Designing a nanobody against an integron-associated effector binding protein

How do you grip a surface that is both oily and negatively charged? That is the problem posed by this site on an integron-associated effector binding domain protein from Bacillota. Aromatic rings, which favor burial, sit among acidic side chains, which need water or a polar partner.

The target sequence: MYKTIPGGKYAVFTHTGSLKSLPLTYQYIWGTWSLTTQEKLDGREDFELYDERFLGFYHPDSQTDIYIPVQ

The starting nanobody: EVQLVESGGGLVQPGRSLTLSCAASGFTFDFFLMGWYRQAPGKQRELVALIAIKFTEYADSVKGRFTISRDNAKNSIYLQMNSLRPEDTALYYCAKVLRLTDDILSPGYAYWGQGTQVTVSS

Here is the predicted structure of the unmutated complex.
Amino acid sequence: MYKTIPGGKYAVFTHTGSLKSLPLTYQYIWGTWSLTTQEKLDGREDFELYDERFLGFYHPDSQTDIYIPVQ
Amino acid sequence: EVQLVESGGGLVQPGRSLTLSCAASGFTFDFFLMGWYRQAPGKQRELVALIAIKFTEYADSVKGRFTISRDNAKNSIYLQMNSLRPEDTALYYCAKVLRLTDDILSPGYAYWGQGTQVTVSS
């Protein structure tokens, strides 16, 4: 999924569930998506966004968005 | 530019209270995980409290004594510290957490303020 916010365009990945599995989401992003994507990555910071869908560190329905900057 | 400015530290006697404030600018405040960390001399920086929109978490050593809160209209977070103890003596940092790790208590990456000193001494 892609979103444009103040500061530019981002590929957005949603991590669902416990943060114990967060490394698997990053493994997909950097081990698969980044190697196969047509998007041009840039030097802006990636970050996690914690809105009202974030329900805690272990909650199975909690959602955390990971924003990866793209051109 | 992300800026975090802490205030409210000081010298207090054990059992007393302090309120720390952190004024934030340079980002959309409402959606980021914010927190307070502290570092005592000779120790590593450690988590005190985290806050998101519908979530708070505290280190075990401060549960029941400290309360984190946020005021989105002022782009600020606060730490109410009650029943202060000498072991709470530390430099307290405000943080904007950009990434967590699978260790809930350790941020993977964050922006930090300059810190405000809290000293609890007789």

Residues are numbered sequentially along each chain, without an antibody numbering scheme. Every structure and binding outcome here is computed, and none is measured.

The binder's CDR1 loop meets target F47 and L49 to D51, and CDR2 covers the stretch from D51 to F57. CDR3 runs along target E45 to E48 and reaches a nearby helix. Each step mutates the parent sequence, meaning the best design so far.

Q: Does L33->N + Y111->N sacrifice binding strength?

A: No, predicted strength is preserved. In CDR1, N33 still rests on target Y50 and adds a hydrogen bond to the E48 backbone. In CDR3, N111 gives up the tyrosine's hydrogen bond to target E45, and binder F31 also loses its backbone bond to Y50. Gains and losses may cancel, and the parent sequence stays.

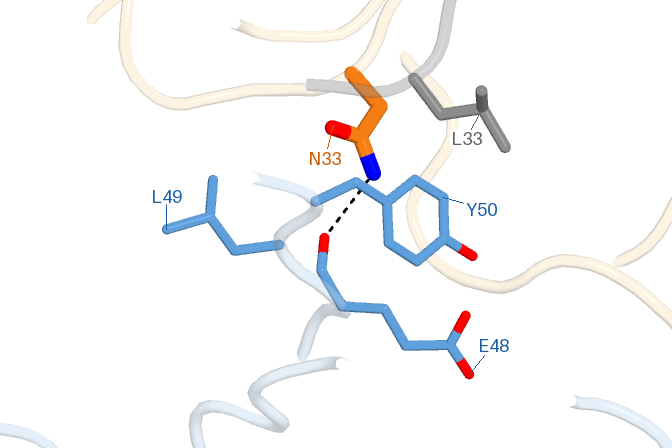
Binder L33->N, with the old side chain in gray, the new one in orange, and target E48, L49 and Y50 in blue. Only one of the repeated predictions is pictured each time, with dashes for its possible hydrogen bonds; the text follows the consensus of the predictions, so the two can differ.

Q: Should A52->Y + L98->Y be avoided?

A: Yes, predicted binding drops. In the parent sequence, A52 of CDR2 just grazes target Y50 and F54, while L98 of CDR3 lies on F47 and pairs with the E48 backbone. The larger tyrosines cannot be placed reliably, so contacts do not explain the loss.

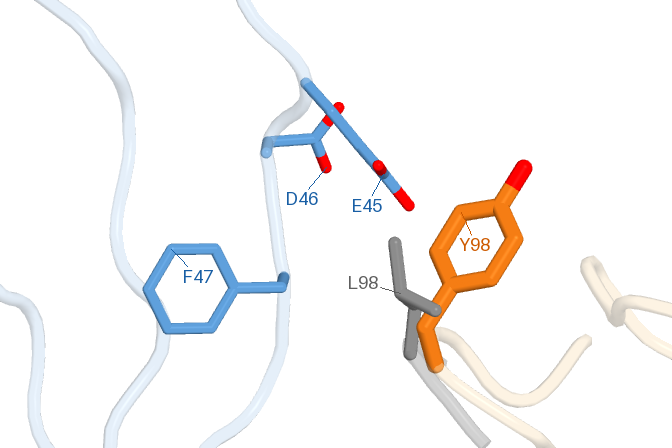
L98->Y beside target E45, D46 and F47.

Q: With Y109->R + Y111->V, is binding tightened or loosened?

A: Seemingly neither, in the prediction. Both CDR3 tyrosines originally hydrogen-bond to target E45. R109 instead forms a salt bridge with target D46 and bonds to its backbone, while V111 finds no lasting partner. The charge pair may only make up for the lost bonds, and neither mutation is kept.

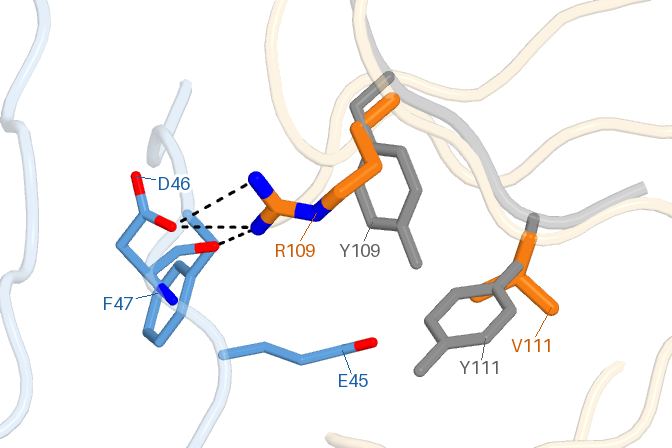
Y109->R + Y111->V near target E45, D46 and F47.

Q: What's the binding verdict on L98->Y + I104->Y?

A: Indifferent: no real change is predicted. These CDR3 positions originally touch target F47 and F57, respectively. The placement of both tyrosines is uncertain, so the result says little about their fit.

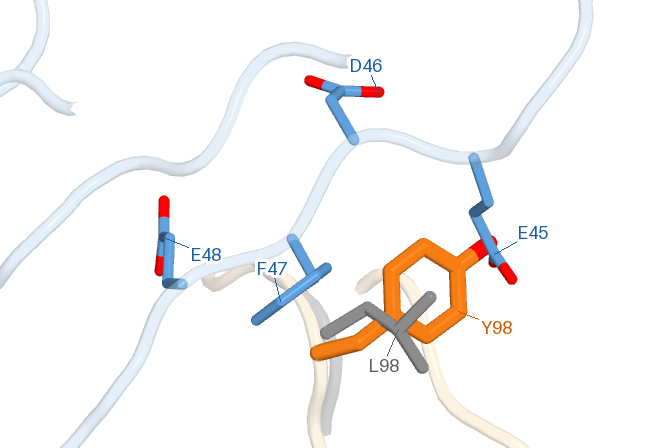
L98->Y alongside target E45 through E48.

Q: Does D102->P + I104->P sacrifice binding strength?

A: No, modelled strength holds. In CDR3, P102 keeps the aspartate's contact with target P23 but leaves K20, and P104 touches Y58 as well as F57. This part of the loop appears to tolerate proline's restricted backbone without profiting from it.

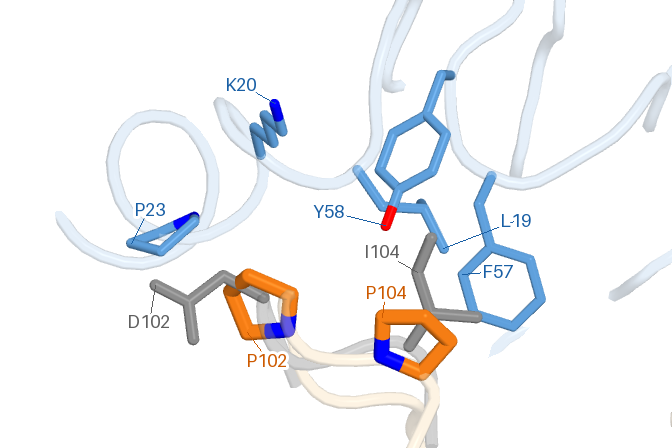
D102->P + I104->P with target L19, K20, P23, F57 and Y58.

Q: Should L50->F + L100->V be avoided?

A: Not necessarily; the pair is predicted to be neutral. F50 in CDR2 stays against target F57, and the shorter V100 in CDR3 retains leucine's contacts with target L19, Y50, F57 and E48. Binder R99 loses its salt bridge to target D46, among other losses, at no evident net cost. The starting design remains the parent sequence.

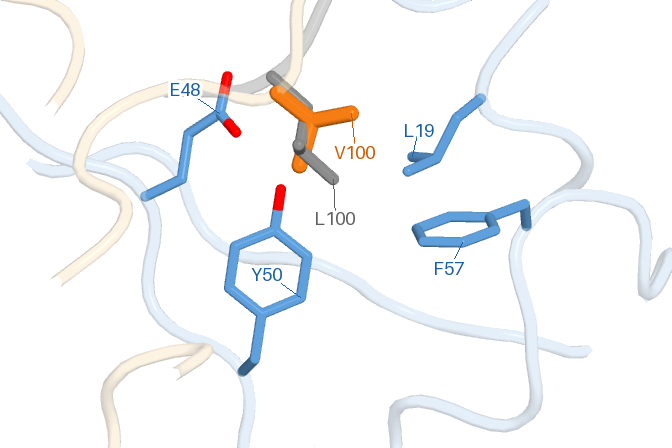
L100->V among target L19, E48, Y50 and F57.

Q: With I53->R + Y109->R, is binding tightened or loosened?

A: Tightened greatly, by the look of the prediction. In CDR2, the oily I53 lies against acidic target D51 and E52, whereas R53 lies along Y50, D51 and F54. R109 trades a hydrogen bond to target E45 for a salt bridge with D46.

Arginine plausibly suits this surface because it can rest on rings while bringing positive charge near acids. Y109->R was part of a neutral pair earlier, which hints at a role for R53, but neither is tested alone. Both enter the parent sequence.

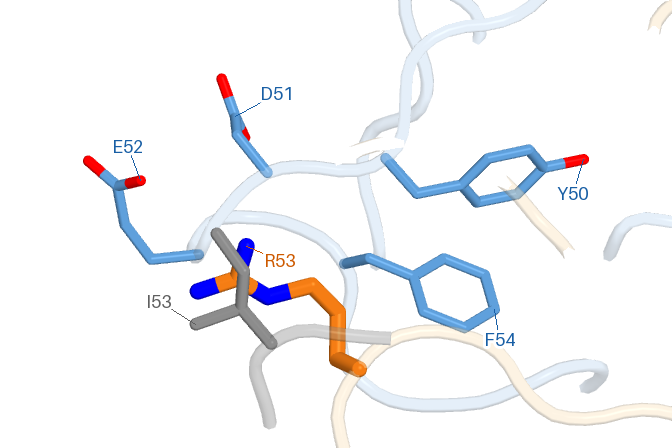
I53->R beside target Y50, D51, E52 and F54.

Q: What's the binding verdict on F31->N + F55->N?

A: Favorable: stronger binding is predicted. N31 in CDR1 keeps the ring's contacts with target L49 and D51, holds the backbone bond to Y50, and now nestles against Y50 too. N55 in CDR2 stays on target F54 and G56, leaves F57, and gains a hydrogen bond to the L55 backbone. Compact amides may suit these partly polar spots better than rings do, though the credit cannot be divided. Both mutations are carried forward.

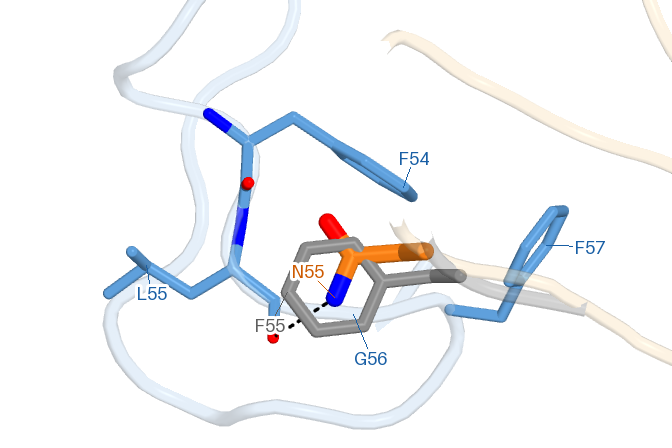
F55->N with target F54, L55, G56 and F57.

Q: Does L98->T + I104->L sacrifice binding strength?

A: No, computed strength matches the new parent sequence. T98 exchanges hydrophobic contact with target F47 for a hydrogen bond to E45, keeping its backbone bond to E48. L104 touches target L19, F57 and Y58 just as isoleucine does, as one might expect of such similar side chains.

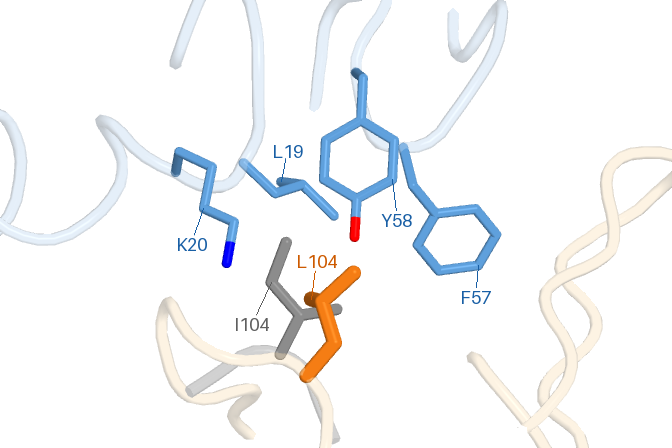
I104->L near target L19, K20, F57 and Y58.

Q: Should L100->A + D102->S be avoided?

A: Not necessarily; the prediction is neutral. Binder L100 now holds target E48 through a backbone hydrogen bond, which alanine also makes, so the long side chain seems dispensable. S102 keeps the contact with target P23 and adds K20.

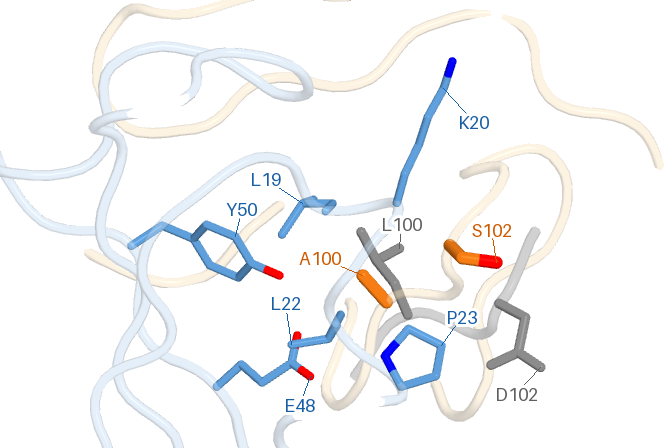
L100->A + D102->S with target K20, P23, E48 and their neighbors.

Q: With L98->T + D102->S, is binding tightened or loosened?

A: Seemingly neither, as modelled. T98 again leaves target F47 and offers its hydroxyl to E45, while S102 touches K20 and P23. Small polar residues look acceptable at both positions, but the parent sequence is unchanged.

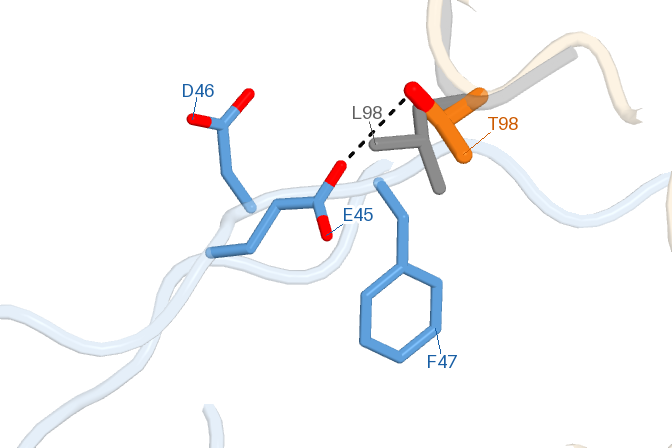
L98->T beside target E45, D46 and F47.

Q: What's the binding verdict on R99->D + I104->L?

A: Unfavorable: weaker binding is predicted. R99 in CDR3 forms a salt bridge with target D46, and D99 puts a negative charge beside that same acid. L104 loses target F57, and binder L100 loses its bond to E48. Since I104->L was tolerated earlier, charge repulsion is the likelier cause.

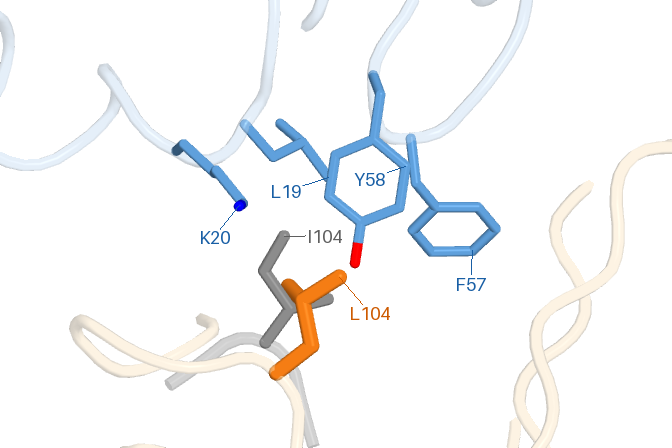
I104->L among target L19, K20, F57 and Y58.

Q: Does L33->F + A52->W sacrifice binding strength?

A: Yes, a great deal of predicted strength is lost. F33 adds target F54 to leucine's contacts with Y50 and F57, and W52 reaches beyond F54 to Y50 and D51. Meanwhile, binder N31 no longer lies snugly against target Y50 and D51. The two bulky rings may crowd their neighbors, a reminder that touching more residues need not mean fitting better.

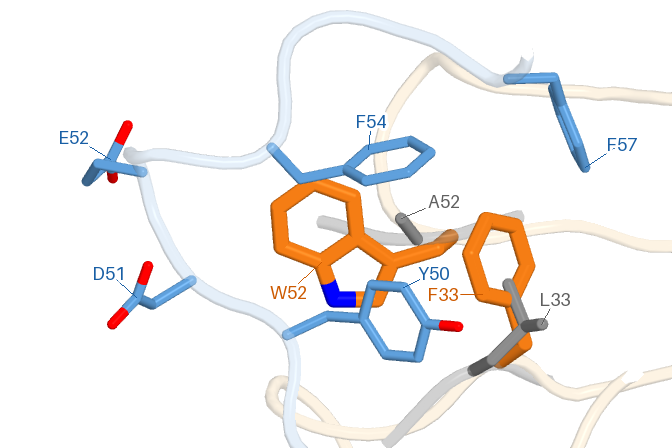
L33->F + A52->W with target Y50, D51, E52, F54 and F57.

Q: Should L98->Y + R99->Y be avoided?

A: Yes, binding is expected to drop. Y98 preserves leucine's contacts with target E45, F47 and E48. Y99 touches target D46 and E48 but cannot form arginine's salt bridge, and binder Y111 lets go of E45. The missing positive charge is a plausible cause, although Y98 may contribute.

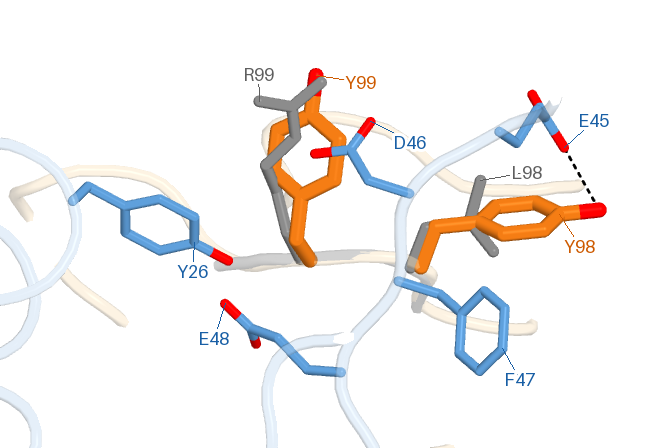
L98->Y + R99->Y near target Y26 and E45 through E48.

Q: With L33->F + I104->L, is binding tightened or loosened?

A: Neither, according to the prediction. F33 keeps target Y50 and F57 and adds F54 and T64, while L104 keeps F57 and Y58 but loses L19. A ring can evidently fit at binder position 33. That points to W52, or the two rings together, as the trouble in L33->F + A52->W.

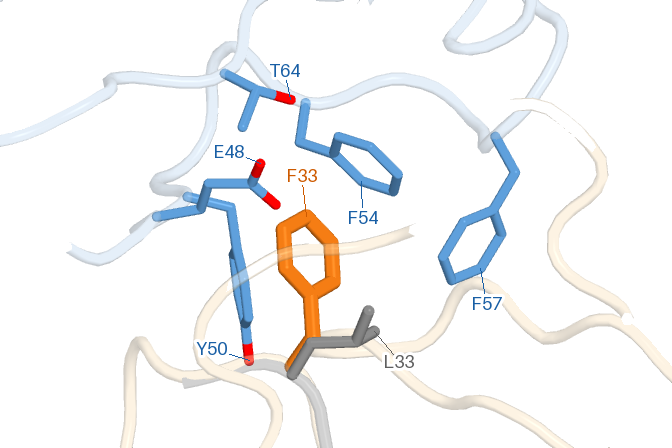
L33->F among target E48, Y50, F54, F57 and T64.

Q: What's the binding verdict on N31->G + N55->G?

A: Unfavorable: predicted binding is much weaker. G31 retains the backbone bond to target Y50 but loses the close fit against L49, Y50 and D51. G55 gives up target F54, G56 and the bond to L55, and only brushes F57. Smallness alone therefore seems not to explain the asparagines' advantage, and glycine may also make the loops floppier.

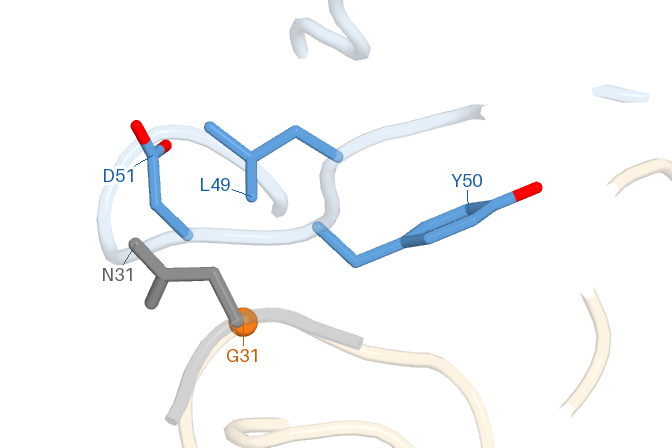
N31->G beside target L49, Y50 and D51.

Q: Does N31->D + L33->Y sacrifice binding strength?

A: Yes, computed strength falls sharply. D31 hardly reaches target L49 and Y50, and loses both D51 and the backbone bond to Y50. Y33 keeps leucine's partners, adds target F54 and hydrogen-bonds to T64. Aspartate is shaped much like asparagine, so repulsion from target D51 is a reasonable suspect, though the tyrosine cannot be cleared.

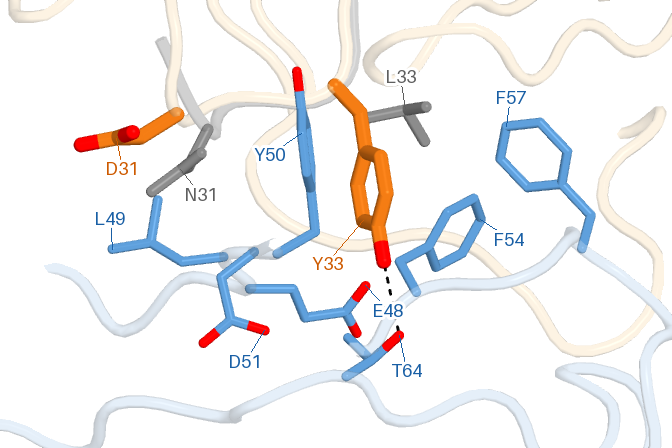
N31->D + L33->Y with target E48 through D51, F54, F57 and T64.

Q: Should L100->I + I104->E be avoided?

A: Not necessarily; the modelled effect is neutral. I100 keeps the backbone hydrogen bond to target E48. The charged E104 abandons the hydrophobic patch of target L19, F57 and Y58, but neighboring binder L105 picks up F57, perhaps compensating.

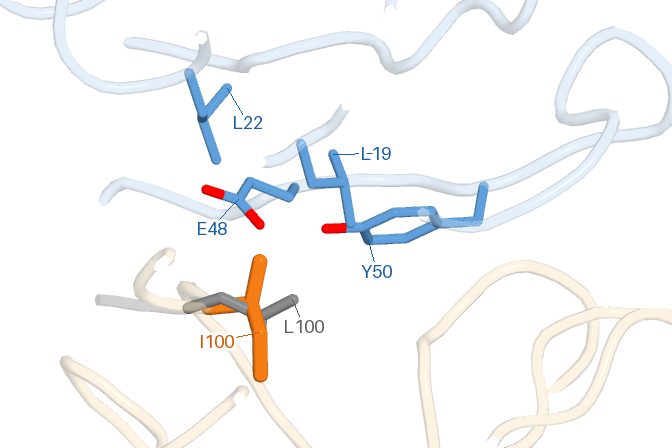
L100->I near target L19, L22, E48 and Y50.

Q: With N31->F + I104->L, is binding tightened or loosened?

A: Loosened, going by the prediction. The restored F31 meets the same target residues as asparagine, L49, Y50 and D51, and L104 keeps L19, F57 and Y58, so the contacts offer no clear reason. Because I104->L appears in two neutral pairs, the result suggests that position 31 prefers asparagine.

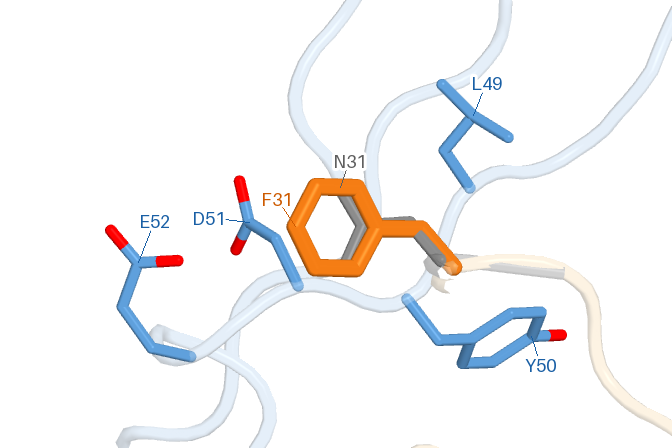
N31->F beside target L49, Y50, D51 and E52.

The best design overall carries F31->N + I53->R + F55->N + Y109->R. It is predicted to bind far better than the starting nanobody, and its interface is modelled with confidence.

Its sequence: EVQLVESGGGLVQPGRSLTLSCAASGFTFDNFLMGWYRQAPGKQRELVALIARKNTEYADSVKGRFTISRDNAKNSIYLQMNSLRPEDTALYYCAKVLRLTDDILSPGRAYWGQGTQVTVSS

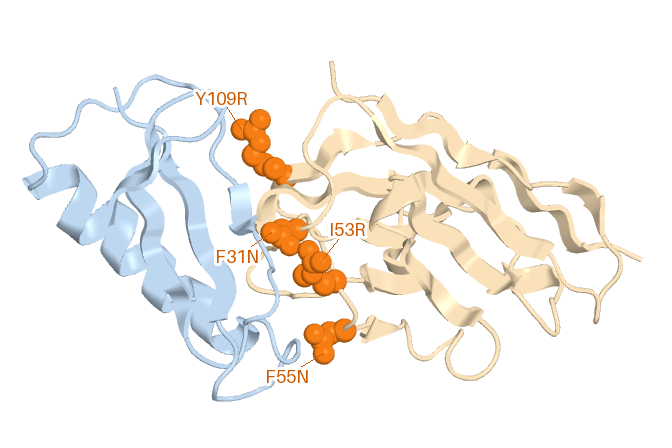
The final complex, with the target in pale blue, the binder in pale orange, and side chains that differ from the start as orange spheres.

So what does this target want? The predictions favor a binder that pairs backbone to backbone with target Y50 and E48, through binder positions 31 and 98, and brings positive charge to the surrounding acids. That means arginine at 53 near target D51 and E52, and at 99 against D46. Arginine at 109 belongs to the favored combination too, although its contacts come and go. Asparagines are favored at binder positions 31 and 55, where they combine a close fit with hydrogen bonding.

Hydrophobic binder residues F32, L33, L50 and A52 cover the target's rings at F47, Y50, F54 and F57. Binder positions 100, 102 and 104 accept varied side chains with little predicted change. The predictions argue against acids at binder positions 31 and 99, tyrosine in place of R99, glycines at 31 and 55 together, and large rings at 52. Each of these preferences is inferred from mutations made in pairs.